A nanobody against a bacterial DUF4911 domain-containing protein

The starting design is a 125-residue nanobody that rests its CDR2 and CDR3 loops on a largely helical face of a bacterial DUF4911 domain-containing protein. No experiment stands behind the structures or binding outcomes here; all are predictions.

Target: MIFKLIDDNKKVKMVKKYYKLKRKDISIIQFIIEGYEGMATVTTTDPRAAIIQVSIIPDFLSEIKNVINDLKNKYQMEEINYPEKQQQV

Starting nanobody: QVQLVESGGGSVQAGGSLRLSCAASGNISSINTMGWFRQGPGKEREGVASIATRYGLTYYTDSVKGRFTISQDNAKNTIYLQMNSLKPEDTAMYFCAGAPRMVLITRGPSRWDYWGRGTQVTVSS

Here is the predicted structure of the unmutated complex.
């Protein structure tokens, strides 16, 4: 087996989307989304405000958007703009 | 053991409707996703629609969105596929499938554990 260096341009750039939930729903929403193994990761960005980040593998963006759209029929989920942490405030 | 039995296939003219049923029996408490695949003549088996049975979450392949609806009746351990506005390209053997995991039809048929024997749908122009 010959080692070949992986081109850094082949690294997966995740798509990040942010949602405001009810605080009580964070765990179940994370469990459902991450239940589809290998598609997305959920991180709680602000537990007090119940803001989560969904980090999505680009190849599965349309699938995860569909899952989230269906979840919005059952849970309060509001997509929000949550800009990347600024280097200065 | 899980058994899946499809029904409701048949022949219909383009523009018509059919409703498929899939009844599950046996060790059904282990099923977390059910769905429909189809296989046309000379083609690979492809996913059509799925439902995460615990949460009622649905997923559709693009070619059937807006025309097909998957649903479930938990009291009967049955899922349905309502097929409206049928086209000749919908002609296929339709298979019910199940899995013990949350899985999408885009992951392909090898990710699904339980299979029915299929029901034929033929759409003529």
């Amino acid at each position: 087996m010959i080692f070949k260096l992986i081109d850094d341009n082949k690294k997966v750039k995740m798509v990040k989307k942010y949602y405001k939930l009810k605080r009580k729903d964070i765990s179940i929403i994370q469990f459902i989304i991450e239940g589809y193994e290998g598609m997305a990761t959920v991180t709680t960005t602000d537990p007090r405000a119940a803001i989560i980040q969904v980090s999505i593998i680009p190849d599965f963006l349309s699938e995860i958007k569909n899952v989230i759209n269906d979840l919005k029929n059952k849970y309060q989920m509001e997509e929000i703009n949550y800009p990347e942490k600024q280097q200065q405030v | 053991q899980v058994q899946l039995v499809e029904s409701g296939g048949g022949s219909v003219q383009a523009g018509g409707s059919l409703r498929l049923s899939c009844a599950a029996s046996g060790n059904i408490s282990s099923i977390n996703t059910m769905g429909w695949f189809r296989q046309g003549p000379g083609k690979e088996r492809e996913g059509v629609a799925s439902i995460a049975t615990r949460y009622g979450l649905t997923y559709y392949t693009d070619s059937v969105k807006g025309r097909f609806t998957i649903s479930q009746d938990n009291a009967k351990n049955t899922i349905y596929l309502q097929m409206n506005s049928l086209k000749p390209e919908d002609t296929a053997m339709y298979f019910c499938a199940g899995a013990p995991r949350m899985v999408l039809i885009t992951r392909g048929p090898s990710r699904w554990d339980y299979w029915g024997r299929g029901t034929q749908v033929t759409v003529s122009s």

Residues are numbered sequentially along each chain, without an antibody numbering scheme. In CDR2, Tyr55 and Leu57 cover a mostly hydrophobic patch around target Ile32, while Tyr59 lies against target Glu63 and Asn66. In CDR3, Met102 and Leu104 meet target Tyr36, Thr106 hydrogen-bonds to target Glu63, and Arg107 rests on target Met39 and Phe60. Each round mutates the nanobody's parent sequence, meaning the best design so far.

Round 1 tries Val103Gly/Leu104Phe. Val103 grazes target Tyr36, and Leu104 contacts target Tyr36, Met39 and Glu63. Modeling suggests that the binder loses affinity, so both are dropped. No reliable pose emerges, leaving either mutation or their combination as the possible cause.

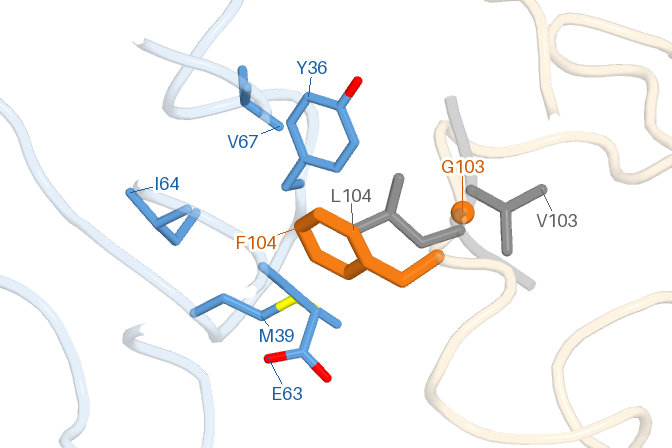
Val103Gly/Leu104Phe near target Tyr36, Met39 and Glu63, with old side chains gray, new ones orange and target residues blue. The close-ups each come from a single predicted structure, whose polar contacts are dashed; the description keeps to bonds found in a majority of the models.

Round 2 tries Tyr55Phe/Gly56Asp/Thr58Pro. Tyr55 sits on target Ile28, Phe31 and Ile32, Gly56 brushes target Asp70 and Lys74, and the Thr58 backbone hydrogen-bonds to that aspartate. Judged against the parent sequence, the trio confers improved predicted binding and is kept. Phe55 holds the same patch, Asp56 forms a salt bridge with Lys74, and Pro58 gives up the hydrogen bond. The charge pair and a more hydrophobic ring may both help, though their effects cannot be separated.

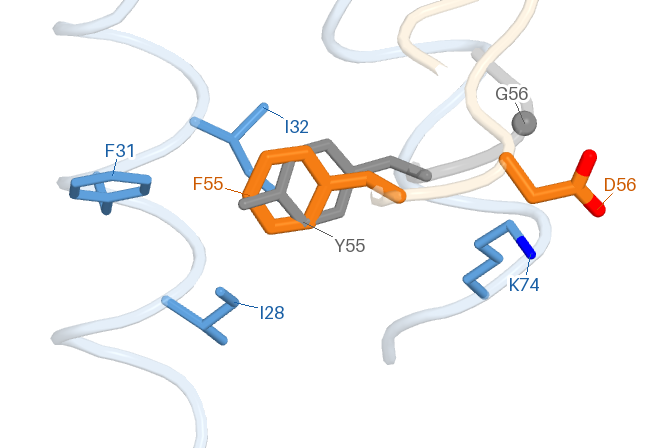
Tyr55Phe and Gly56Asp beside target Ile28, Phe31, Ile32 and Lys74.

Round 3 tries Met102Arg, where methionine touches target Ile32, Gly35 and Tyr36. Predicted affinity decreases, and methionine stays. Arginine retains those contacts and adds hydrogen bonds to the target backbone at Phe31 and Ile32. These may not repay the cost of pulling a charged group out of water.

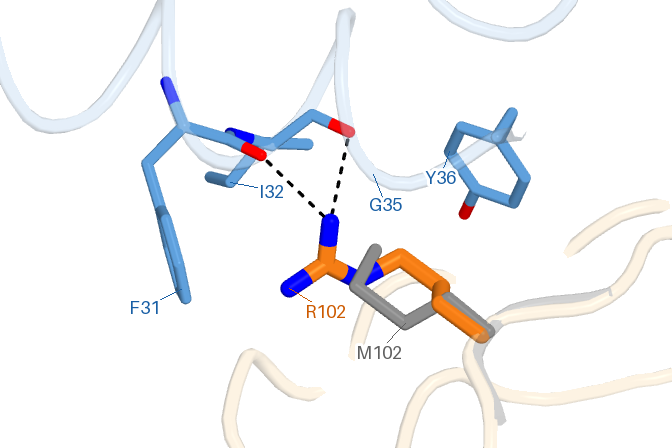
Met102Arg beside target Phe31, Ile32, Gly35 and Tyr36.

Round 4 tries Ala52Thr/Leu57Ile/Leu104Phe. Ala52 just reaches target Tyr36, Leu57 contacts target Asp70 and Leu71, and Leu104 lies against target Tyr36, Met39, Glu63 and Val67. The computation places this variant above the parent sequence, which it replaces. Thr52 hydrogen-bonds to Tyr36, Ile57 shifts from Leu71 to Val67, and Phe104 keeps leucine's partners, perhaps filling the space more fully.

Neighboring contacts also change. Binder Arg54 meets target Phe31, and the backbones of Phe55 and Pro58 hydrogen-bond to target Lys74 and Asn66, respectively. The Asp56 salt bridge disappears, as do the contacts of Phe55 with target Ile28 and Tyr59 with target Val67. No single mutation can take the credit.

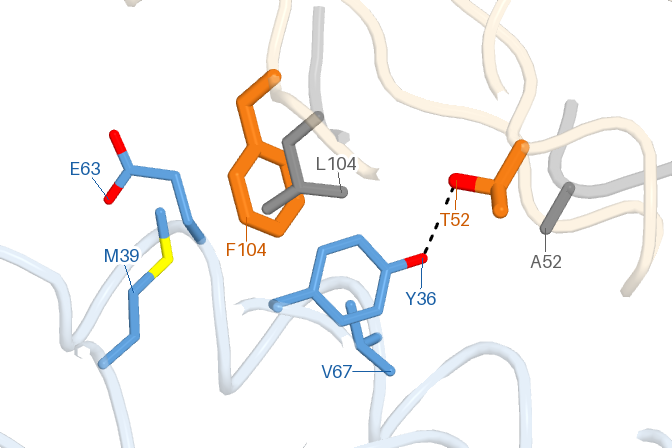
Ala52Thr and Leu104Phe with target Tyr36, Met39, Glu63 and Val67.

Round 5 tries Arg54Gln/Phe55Leu/Asp56Arg. Arg54 leans on target Phe31, Phe55 covers target Phe31 and Ile32, and the backbones at 55 and 56 hydrogen-bond to target Lys74. The change is expected to lower affinity sharply and is discarded. Without a trustworthy pose, plausible causes include losing the aromatic ring and placing a positive charge near Lys74.

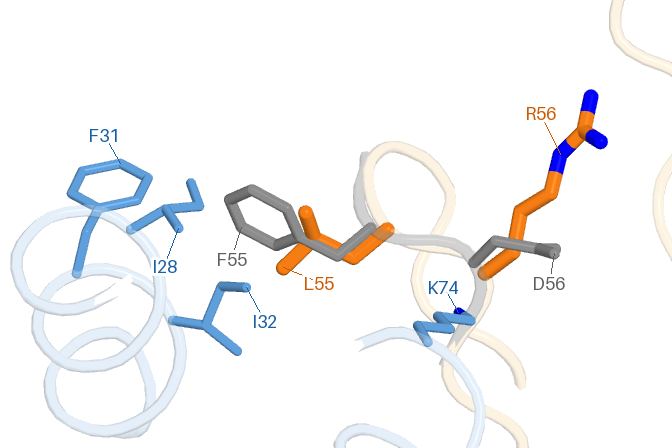
Phe55Leu and Asp56Arg near target Phe31, Ile32 and Lys74.

Round 6 tries Asp56Asn/Ile57Val. The Asp56 backbone bonds to target Lys74, and Ile57 touches target Val67 and Asp70. Modeling suggests a loss of affinity, so the parent sequence stands. Both positions keep their partners, and Arg107 gains a salt bridge to target Glu63 and a hydrogen bond to the target Asp59 backbone. However, Thr52 now touches target Tyr36 without hydrogen-bonding. That loss, the missing negative charge or valine's smaller surface could be responsible.

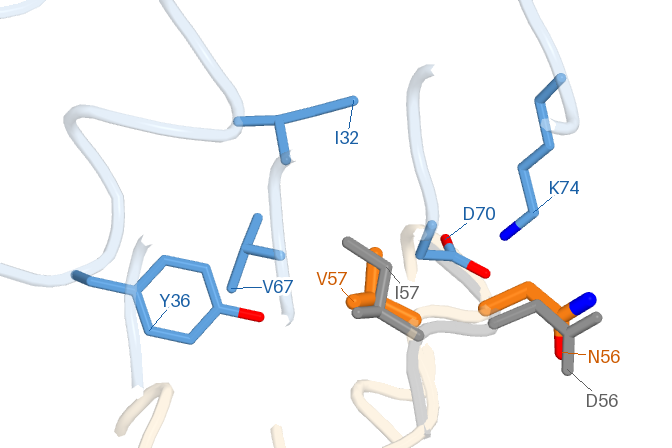
Asp56Asn/Ile57Val near target Val67, Asp70 and Lys74.

Round 7 tries Val103Gly alone, at a position now lacking steady target contact. Against the parent sequence, it confers essentially no change in predicted binding and is not adopted. Gly103 skims target Tyr36, and Thr52 gains packing against that ring. Since both mutations from round 1 have now been tolerated separately, that loss may reflect their pairing or the earlier CDR2 sequence.

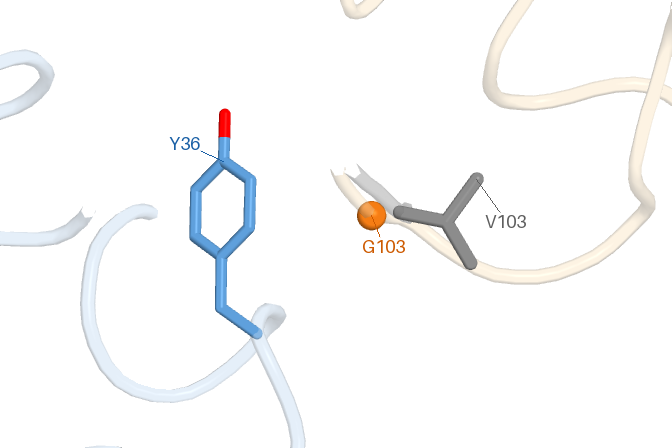
Val103Gly beside target Tyr36.

Round 8 tries Arg54Leu/Phe55Ile/Phe104Leu. Arg54 and Phe55 share target Phe31, while Phe104 contacts target Tyr36, Met39, Glu63 and Val67. Predicted affinity falls steeply, and the set is rejected. The model finds no dependable pose. Both loops lose an aromatic ring, suggesting that hydrophobicity alone may be insufficient.

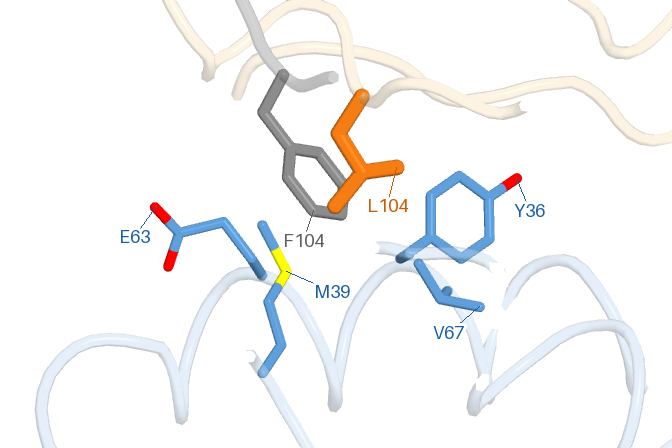
Phe104Leu among target Tyr36, Met39, Glu63 and Val67.

Round 9 tries Thr52Met/Phe55Met/Phe104Val. Thr52 hydrogen-bonds to target Tyr36, and the two phenylalanines occupy the same patches as before. The computation puts the variant far below the parent sequence, which stays. No convincing pose remains, possibly because both rings and the threonine hydroxyl go at once.

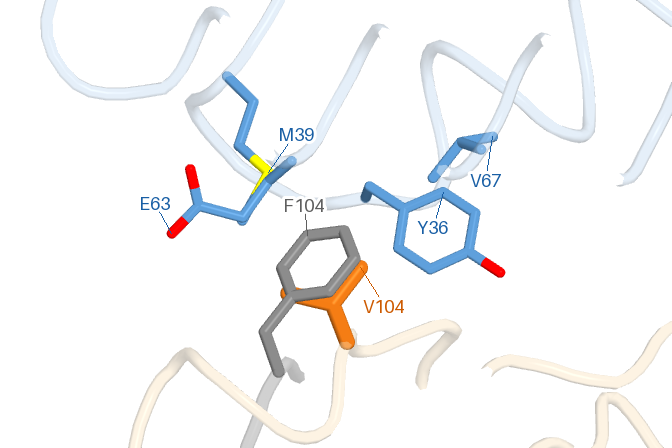
Phe104Val among target Tyr36, Met39, Glu63 and Val67.

Round 10 tries Met102Asn/Phe104Tyr/Thr106Asn. Met102 contacts target Gly35 and Tyr36, Phe104 sits between target Tyr36 and Val67, and Thr106 hydrogen-bonds to target Glu63. This combination is expected to weaken binding greatly and is set aside. Its pose is uncertain, but extra polar groups at 102 and 104 may suit this surface poorly.

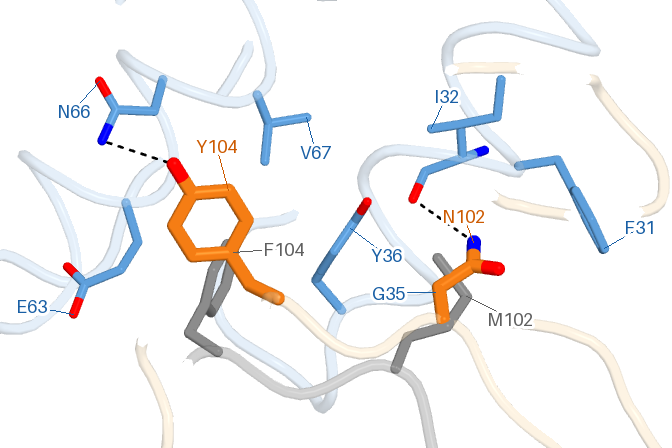
Met102Asn and Phe104Tyr near target Gly35, Tyr36, Glu63 and Val67.

Round 11 tries Arg54Leu alone, replacing the arginine that leans on target Phe31. Modeling suggests that affinity drops, so arginine remains. Leucine makes no lasting contact, and Thr52 trades its hydrogen bond to target Tyr36 for packing. Arginine's reach probably matters. The loss is milder than in round 8, implicating at least one phenylalanine replacement there.

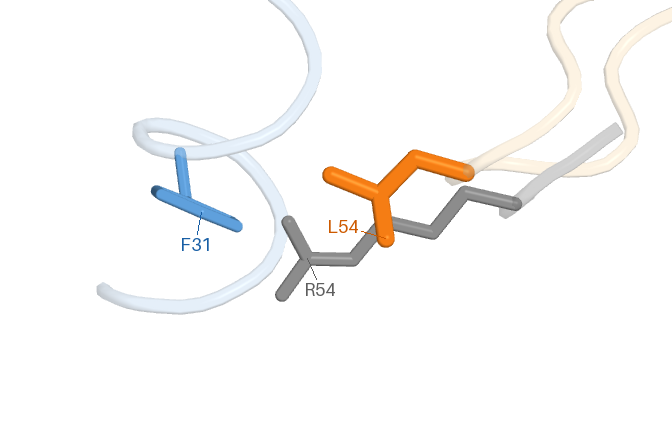
Arg54Leu near target Phe31.

Round 12 tries Ile28Thr/Ile105Val, in the binder's CDR1 and CDR3. Neither isoleucine steadily touches the target. Relative to the parent sequence, the pair improves predicted binding and is carried forward. The new residues make no steady contact either, so the interface does not explain the gain.

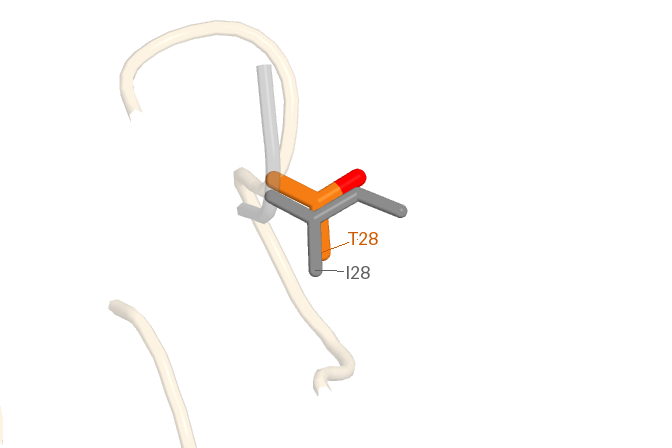
Binder Ile28Thr, with no target residue close enough to draw.

Round 13 tries Phe104Asp, where the ring contacts target Tyr36, Met39, Glu63 and Val67. Predicted affinity decreases sharply, and phenylalanine is retained. No credible pose is found. Aspartate probably fails to cover the hydrophobic surface while bringing a negative charge near Glu63.

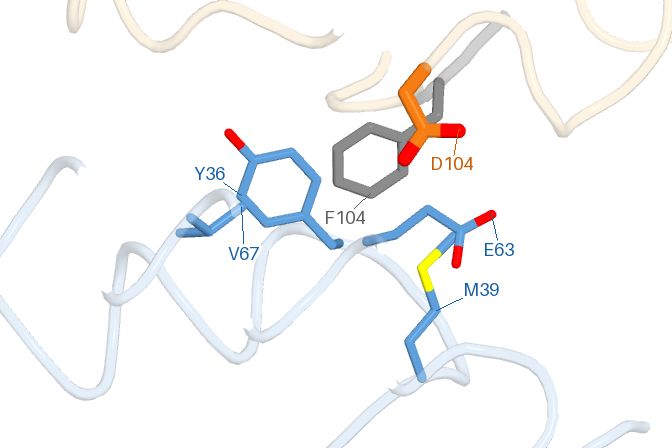
Phe104Asp laid onto the earlier design's pose, with target Tyr36, Met39, Glu63 and Val67.

Round 14 tries Trp112Phe, at a CDR3 position without steady target contact. The computation places it above the parent sequence, and it is adopted. Phe112 also stays off the target, so contacts offer no explanation; an effect on loop shape is conceivable.

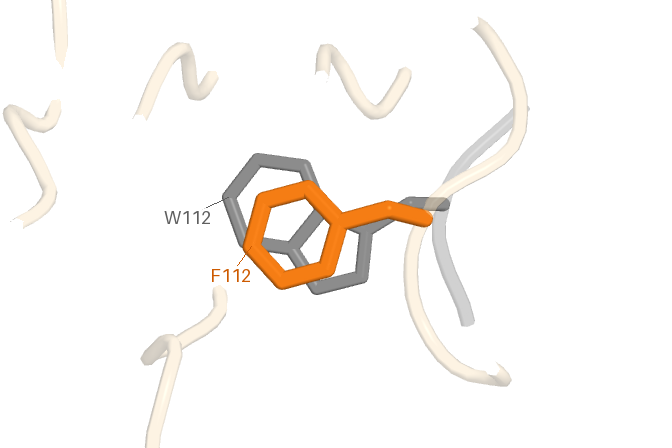
Trp112Phe, with no target residue close enough to draw.

Round 15 tries Asn32Gln in CDR1, where asparagine has no consistent target partner. It is expected to leave affinity about the same and is not kept. Glutamine likewise finds no partner, which fits a conservative change outside the interface.

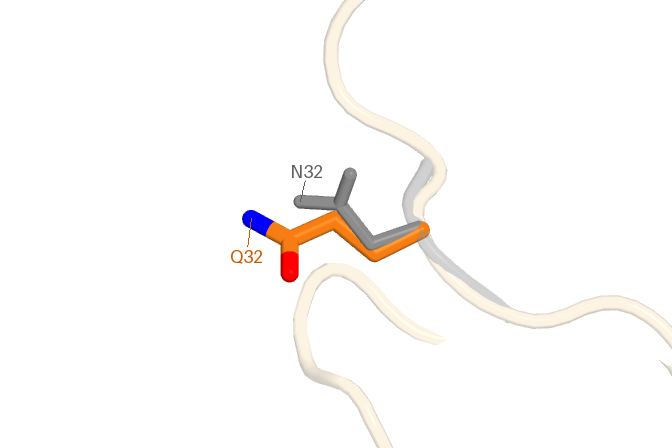
Asn32Gln, with no target residue close enough to draw.

Round 16 tries Pro100Arg in CDR3, where proline makes no sustained target contact. Modeling suggests that the binder roughly retains its affinity, and proline stays. Arg100 gains no steady contact, though neighboring Arg101 forms a salt bridge with target Glu37. An exposed charge pair may add little against competition from water.

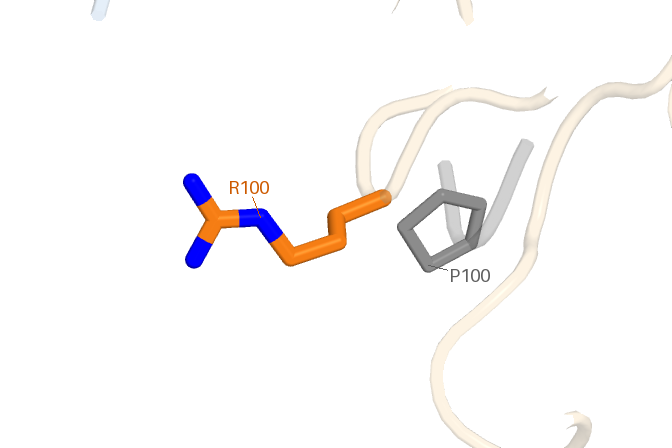
Pro100Arg, with no target residue close enough to draw.

The best design comes from round 14 and combines the mutations of rounds 2, 4, 12 and 14. It is predicted to bind far better than the start, with a confidently modeled interface.

Final nanobody: QVQLVESGGGSVQAGGSLRLSCAASGNTSSINTMGWFRQGPGKEREGVASITTRFDIPYYTDSVKGRFTISQDNAKNTIYLQMNSLKPEDTAMYFCAGAPRMVFVTRGPSRFDYWGRGTQVTVSS

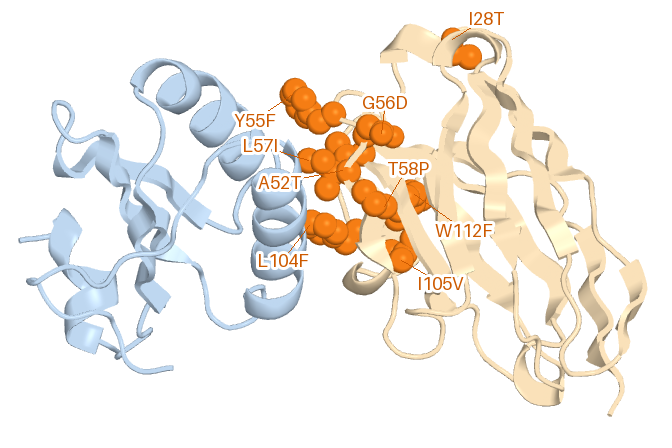
The final complex, with the target pale blue, the binder pale orange and side chains that differ from the start as orange spheres.

For this target, the predictions favor hydrophobic contacts from both loops: Phe55 on target Phe31 and Ile32, Ile57 on target Val67, Met102 on target Gly35 and Tyr36, and Phe104 among target Tyr36, Met39, Glu63 and Val67. The preference for rings at 55 and 104 rests mostly on combined mutations. Around these, the favored design keeps the long Arg54 against target Phe31, Asp56 near target Lys74, and small hydroxyl side chains at 52 and 106 bonding to target Tyr36 and Glu63. Tyr59 and Arg107 also meet Glu63, the latter through a salt bridge, and the CDR2 backbone bonds to target Asn66 and Lys74.

The predictions argue against arginine at 102, aspartate at 104, leucine at 54 and replacing both interface phenylalanines with aliphatic residues. Extra hydrogen bonds or salt bridges do not by themselves ensure better predicted binding.